The target is a probable molybdenum cofactor guanylyltransferase from Ignavibacteriota, possibly a single domain of it.

Target sequence: MLTIAILAGGESRRMGQDKALLQWNGESLLERTVRTAKSTGEPVLVVGRSEPEGWPFAEVQFATDAYPRIGPLGGLETALTLSGSDICLISCDLPLLSVEALRWLISHAPHDTDTHGLICKNQGRLEPLFSLYSSACLPLIGRQRQDQDYALRNLLGRGNFAYADLPLNFWQDLTNVNNPQDWQRLTKR

The binder is an 84-residue minibinder, starting as: QKASEQEFELLILIILQFFEGEDITEEQMELFKEYLKKELKKFGIEGEKADKLIEAIVKAAKDNDDKEELEEALEEILEKYANQ

Folding the sequences together gives this model.
Amino acid sequence: MLTIAILAGGESRRMGQDKALLQWNGESLLERTVRTAKSTGEPVLVVGRSEPEGWPFAEVQFATDAYPRIGPLGGLETALTLSGSDICLISCDLPLLSVEALRWLISHAPHDTDTHGLICKNQGRLEPLFSLYSSACLPLIGRQRQDQDYALRNLLGRGNFAYADLPLNFWQDLTNVNNPQDWQRLTKR
Amino acid sequence: QKASEQEFELLILIILQFFEGEDITEEQMELFKEYLKKELKKFGIEGEKADKLIEAIVKAAKDNDDKEELEEALEEILEKYANQ
């Protein structure tokens, strides 16, 4: 059982506005991310915000991050706890993410092993916010949080993870929006 | 085989984001060059011409520590080929 969890917590101040609600062709980044995730047929959970005004999708759960001050580790713990399932964890700052790239990630789930998940490597770099996490991570995350060790990346050293390199044809899919210049370049015509 | 203007802008963004990373390893650089070869083919750029363009991109990244300066250099380099 797998749930796609989208981290949409408010750490978007560098953009001068809420990044998740940035509009492109009449659709917010959050709407775009959710539409892509729903296309996989998997359940979708948005963590770190309430449902925006005028939200167009039925059957999408929104949840407040139970640990809002510790970043993505808290969001992952919230997603694993609420869903009771394995998590495909993605951020909402990937405007070019395709369903094909997301299906590629999901197809690599190590369901029948003692692994705690699979970590995508993009351009040779670890991408914890485009990766799979087993429900078996919950005890490890709880321990890490109790140790006041809040970096999601440090979970990788506490558990047993597999790794997979993102195919070159999907590198553009993980182009993210971190600042106004990135956004201007993507929307420039 | 001509790419759209949006494909050029996306390529520039990907190059900028790659070189924003710290401590680029030889393995990461080789993967990046492989990616560039694939993308340049969409612009009709292959073989020795592609190799020279890739060398120019890498050199521009070494010569320009500032993101805005690198962006300007990349736009010049890539516009040369887009106008052909």

The site on the target includes a nonpolar patch around Leu168 and Trp171, polar loop residues such as Gln123, Arg125 and Asn176, and a charged stretch holding Asp182, Arg185 and Lys188. All structures and binding changes here are computed, not measured.

Each variant is built on and compared with the baseline, the best design so far. Swapped residues belong to the binder, and the partners they touch belong to the target.

## Variant 1: Lys67Arg

Lys67, in helix 4, forms a salt bridge with Asp182. Think of Lys67Arg as a large predicted upgrade to binding; it becomes the baseline. Arginine keeps the bridge, and its flat guanidinium group may fit the carboxylate better. Elsewhere, the binder's Tyr35 and Glu39 gain hydrogen bonds to Gln172.

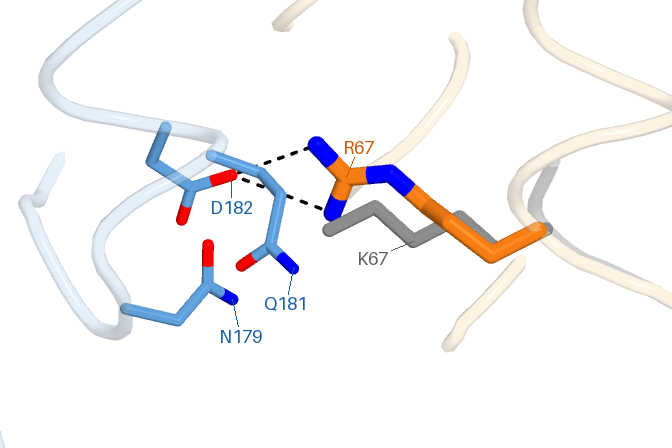
Lys67Arg near Asn179, Gln181 and Asp182, with the old side chain gray, the new one orange and target residues blue. Only one of the repeated predictions is pictured each time, with dashes for its possible hydrogen bonds; the description keeps to bonds found in a majority of the models.

## Variant 2: Leu31Val

Leu31, in helix 2, rests against Trp171. In terms of predicted binding, Leu31Val makes the binder far inferior to the baseline. Valine still touches the ring, but being shorter and branched near the backbone, it probably covers it less well.

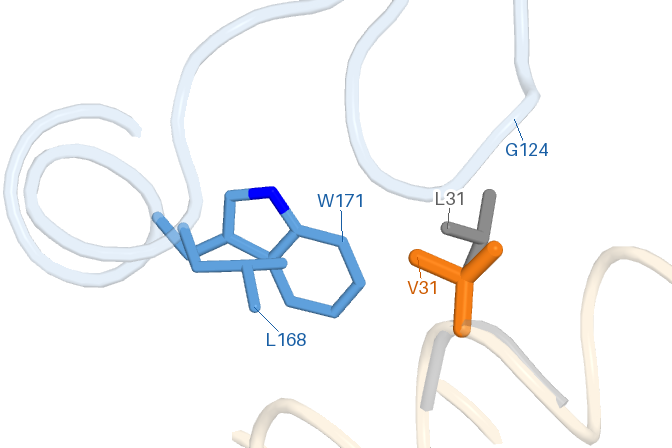
Leu31Val with Gly124, Leu168 and Trp171.

## Variant 3: Gly21Asn

Gly21 sits in a loop and only grazes Arg125. With Gly21Asn, the binder is predicted to underperform the baseline badly. Asparagine lies against Arg125, while the binder's Phe18 loses its packing and backbone hydrogen bond there. The added side chain may crowd out that arrangement.

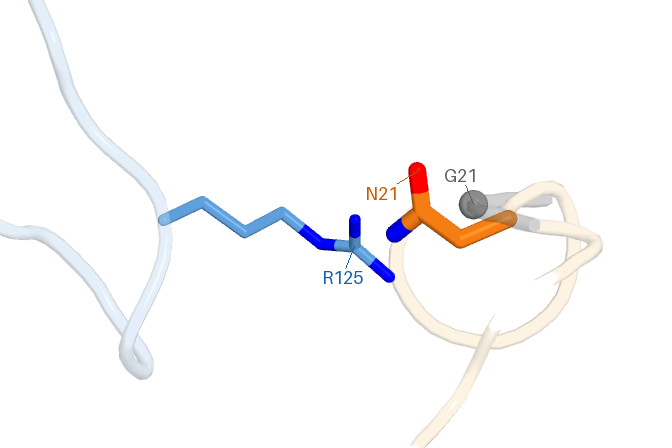
Gly21Asn beside Arg125.

## Variant 4: Leu10Val

Leu10, in helix 1, contacts Leu96, Gln172 and Thr175. Leu10Val keeps predicted affinity at about the baseline level and is not adopted. Valine reaches only Leu96, so that nonpolar contact may be enough here.

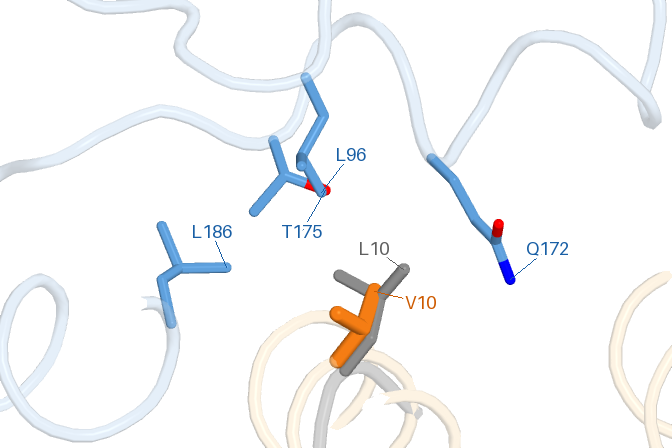
Leu10Val among Leu96, Gln172, Thr175 and Leu186.

## Variant 5: Phe18Tyr

Phe18, in helix 1, lies against Gln123 and Arg125 and hydrogen-bonds to Arg125 through its backbone. Think of Phe18Tyr as a steep downgrade to modelled binding. The backbone bond survives, but packing on Arg125 goes, and the binder's Leu10 loses Gln172 and Thr175. The extra hydroxyl may disturb how the helix sits.

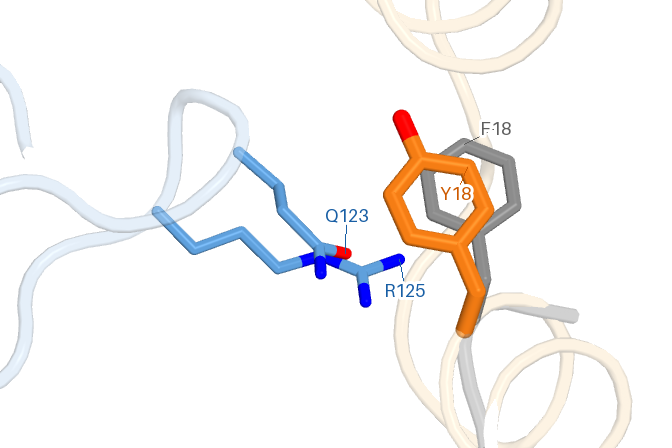
Phe18Tyr with Gln123 and Arg125.

## Variant 6: Phe18Ser + Leu31Asp + Ile45Leu

Phe18 meets Gln123 and Arg125, Leu31 meets Trp171, and loop residue Ile45 has no lasting partner. In predicted binding, this trio is inferior to the baseline. Ser18 keeps the backbone bond and adds a hydrogen bond to Gln123, while Asp31 sets a charge against Trp171. Lost nonpolar surface is a plausible cause, though no single swap can be blamed.

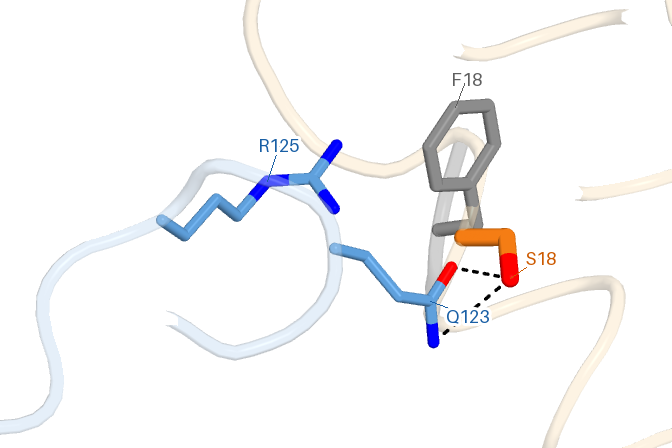
Phe18Ser with Gln123 and Arg125.

## Variant 7: Tyr35Met

Tyr35, in helix 2, leans on Trp171 and hydrogen-bonds to Gln172. With Tyr35Met, the binder is expected to fall far short of the baseline. No reliable bound arrangement emerges, so new contacts cannot be read. A flexible chain may be a poor substitute for a rigid ring.

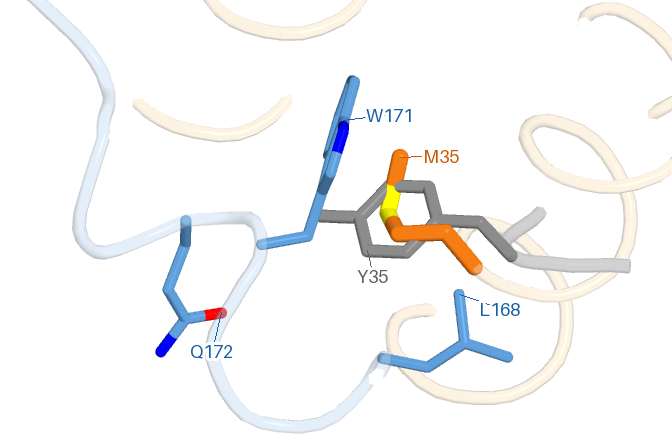
Tyr35Met near Leu168, Trp171 and Gln172.

## Variant 8: Glu9Ser

Glu9, in helix 1, lies along Arg185 and Lys188 and forms salt bridges with both. Glu9Ser leaves predicted affinity roughly unchanged, and the baseline stands. Serine hydrogen-bonds to the side chain and backbone of Arg185, which may offset the lost bridges.

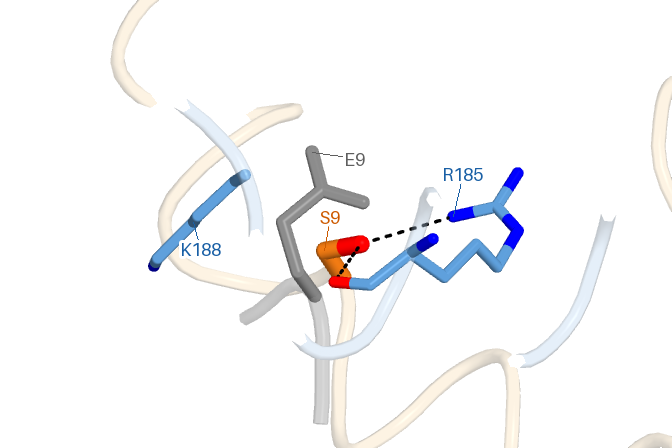
Glu9Ser with Arg185 and Lys188.

## Variant 9: Phe32Leu

Phe32, in helix 2, just brushes Trp171. Think of Phe32Leu as a predicted upgrade to binding; it is carried forward. Leucine is equally marginal at the interface, and the binder's Phe18 stops packing on Arg125, so the contacts do not explain the gain.

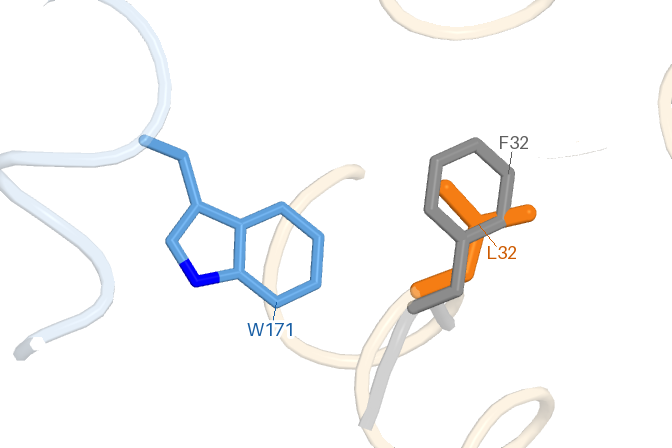
Phe32Leu near Trp171.

## Variant 10: Lys2Glu

Lys2, in the N-terminal loop, makes no persistent target contact. For modelled binding, Lys2Glu puts the binder on par with the baseline, and it is not kept. Glutamate finds no partner either, so the charge is probably too distant to matter.

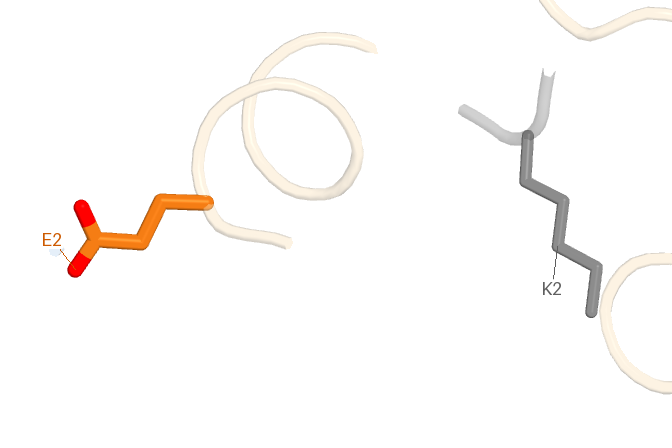
Lys2Glu, with the old binder laid onto the new pose and no target residue near enough to draw.

## Variant 11: Tyr35Phe

In the current baseline, Tyr35 rests on Leu168 and Trp171. With Tyr35Phe, the binder is predicted to underperform the baseline. The ring keeps Trp171 but loses Leu168. The hydroxyl apparently helps, perhaps by positioning the ring, since this baseline shows no hydrogen bond from it to the target.

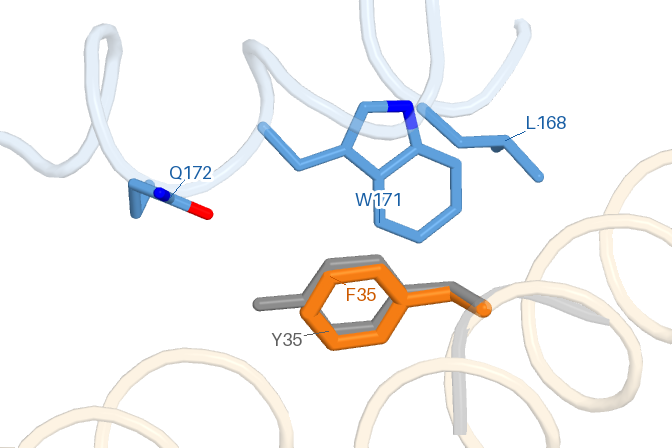
Tyr35Phe with Leu168, Trp171 and Gln172.

## Variant 12: Lys2Glu + Leu31Asp + Tyr35Phe

Lys2 has no partner, Leu31 touches Trp171, and Tyr35 touches both Trp171 and Leu168. Together these swaps sharply lower predicted affinity. Asp31 and Phe35 still meet Trp171, but position 35 again loses Leu168. Alone, Lys2Glu is neutral and Tyr35Phe costs less, which suggests that a carboxylate against the indole ring adds to the penalty.

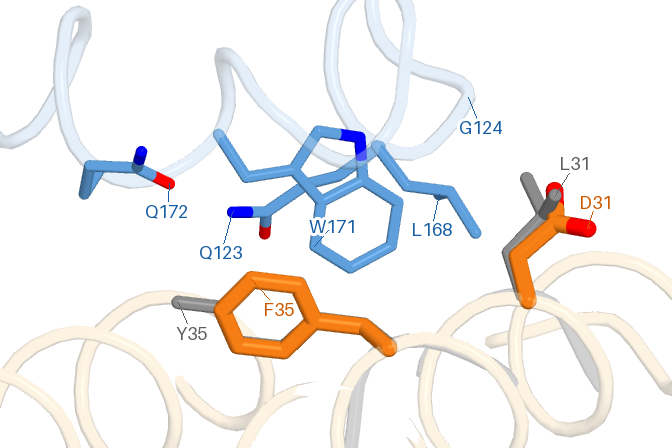
Tyr35Phe and Leu31Asp with Gln123, Gly124, Leu168, Trp171 and Gln172.

## Variant 13: Gln17Met

Gln17, in helix 1, hydrogen-bonds to Asp182 and to the backbone and side chain of Asn176. Think of Gln17Met as a major downgrade to predicted binding. Methionine merely lies against Thr175. It is similar in size but lacks the amide, which probably leaves those polar groups unsatisfied.

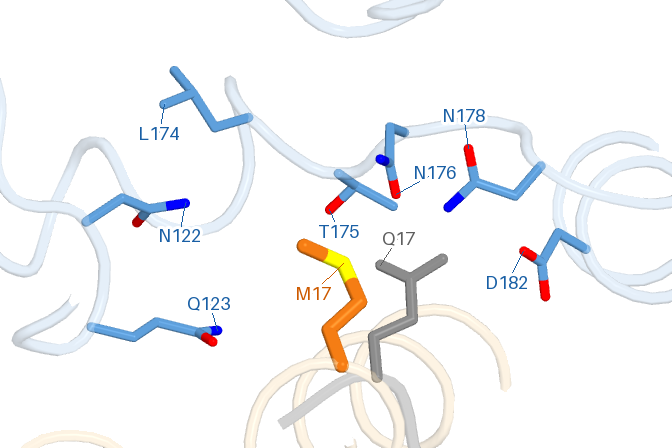
Gln17Met amid target residues including Thr175, Asn176 and Asp182.

## Variant 14: Glu9Asp + Leu10Ile + Ile14Val

Along helix 1, Glu9 pairs with Arg185 and Lys188, Leu10 contacts Leu96, Gln172 and Thr175, and Ile14 touches Gln172. In terms of predicted binding, this set is superior to the baseline and replaces it.

Asp9 keeps both bridges, Ile10 keeps Leu96 and Gln172, and Val14 keeps Gln172. The binder's Glu5 gains a salt bridge to Lys188, and its Gln28 a hydrogen bond to the Gln123 backbone, although its Glu20 approaches the like-charged Asp182. More compact side chains may let the helix settle better, but the swaps share the credit.

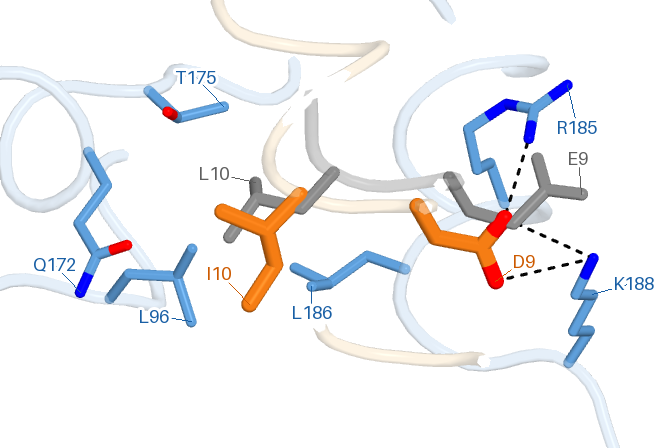
Leu10Ile and Glu9Asp with Leu96, Gln172, Thr175, Arg185, Leu186 and Lys188.

## Variant 15: Ile12Glu + Lys38Arg + Arg67Met

Ile12 lies against Arg185, Lys38 against Leu168, and Arg67 bridges to Asp182. This binder is predicted to trail the baseline by a wide margin. Arg38 keeps Leu168, but Glu12 and Met67 hold no stable contact, and the Glu5–Lys188 and Asp9–Arg185 bridges also vanish. The weakened charge network is the likely cause, with each swap's share unknown.

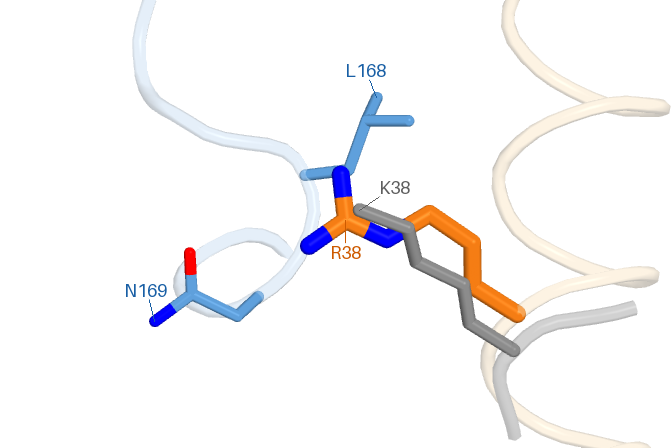
Lys38Arg with Leu168 and Asn169.

## Variant 16: Leu31Trp

Leu31 sits against Trp171. Leu31Trp greatly lowers modelled affinity. The new ring touches Leu168, Trp171 and Gln172 and hydrogen-bonds to the Leu168 backbone. However, the binder shifts: its Ile10 and Val14 lose Gln172, and its Leu13 loses Arg185. The bulk probably buys local contacts at the expense of helix 1.

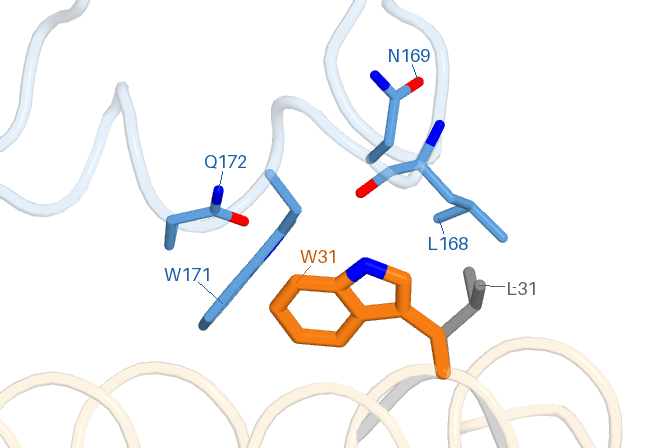
Leu31Trp with Leu168, Asn169, Trp171 and Gln172, the old binder laid onto the new pose.

## Variant 17: Arg67Ala

Arg67 pairs with Asp182. Think of Arg67Ala as a predicted downgrade to binding. Alanine cannot reach the target, and the binder's Gln17 also loses its hydrogen bond to Asp182. Arginine may therefore both supply a charge and steady its neighbours.

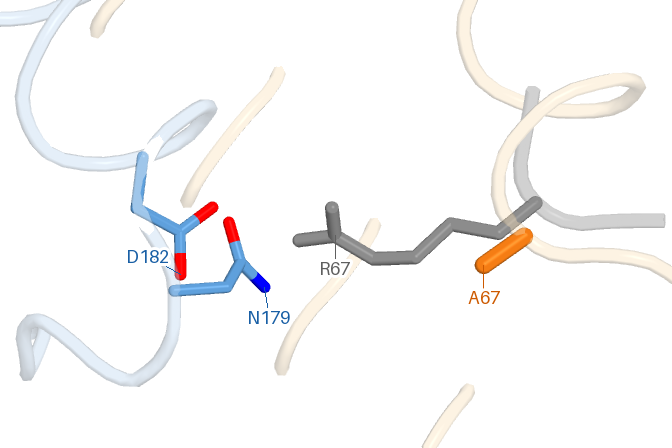
Arg67Ala near Asn179 and Asp182.

## Variant 18: Glu5Gln + Gln17Leu + Leu32Phe

Glu5 bridges to Lys188, Gln17 bonds to Asp182 and the Asn176 backbone, and Leu32 skims Trp171. In predicted binding, this combination is far inferior to the baseline. Gln5 loses its partner, Leu17 only rests on Thr175, and Phe32 stays marginal. The result echoes Gln17Met, but it also reverses an earlier helpful swap, so position 17 cannot take all the blame.

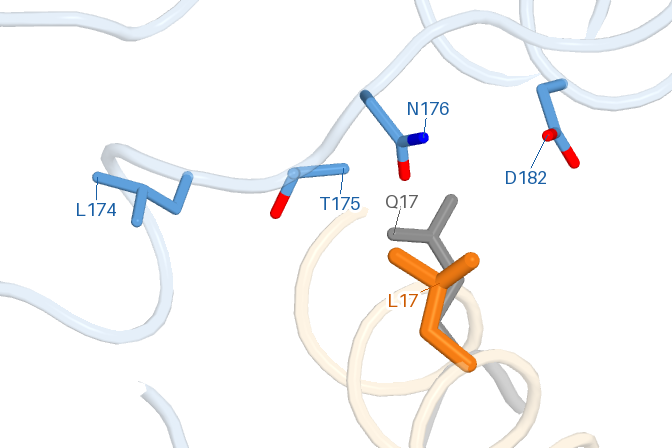
Gln17Leu with Leu174, Thr175, Asn176 and Asp182.

## What the target wants

The best design is variant 14, carrying Glu9Asp + Leu10Ile + Ile14Val + Phe32Leu + Lys67Arg. It is predicted to bind far better than the start, with a confidently modelled interface.

Final sequence: QKASEQEFDILILVILQFFEGEDITEEQMELLKEYLKKELKKFGIEGEKADKLIEAIVKAAKDNDDREELEEALEEILEKYANQ

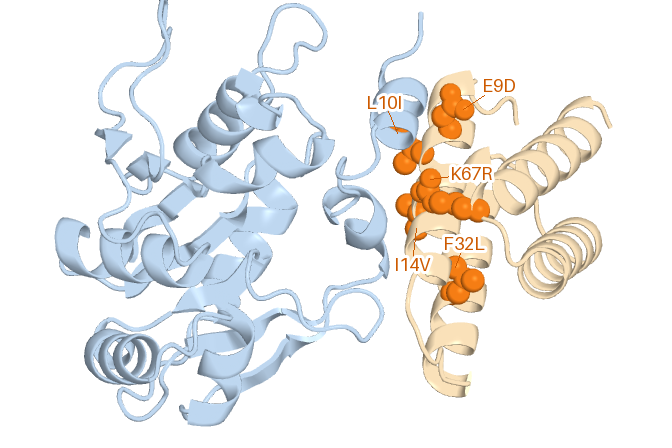
The final complex, target pale blue and binder pale orange, with side chains that differ from the start as orange spheres.

At the target's polar and charged groups, the predictions favor matching partners: glutamine at binder position 17 for Asn176 and Asp182, and arginine at 67 for Asp182. The binder's acidic residues at 5, 9, 71 and 75 face Arg185 and Lys188, though position 9 also tolerates serine.

At the target's Leu168 and Trp171, they favor a close fit, with leucine at binder position 31, tyrosine at 35 and leucine over phenylalanine at the adjoining 32. Along helix 1, moderate aliphatic side chains serve at 10 and 14, while Phe18 and the loop's Gly21 are best retained beside the target's Arg125.

The changes that the predictions disfavor are nonpolar residues at 17 or 67, a smaller, bulkier or probably acidic residue at 31, loss of the tyrosine at 35, and added bulk at 18 or 21. Extra contacts at one position appear to be a poor trade when they unseat the rest of the interface.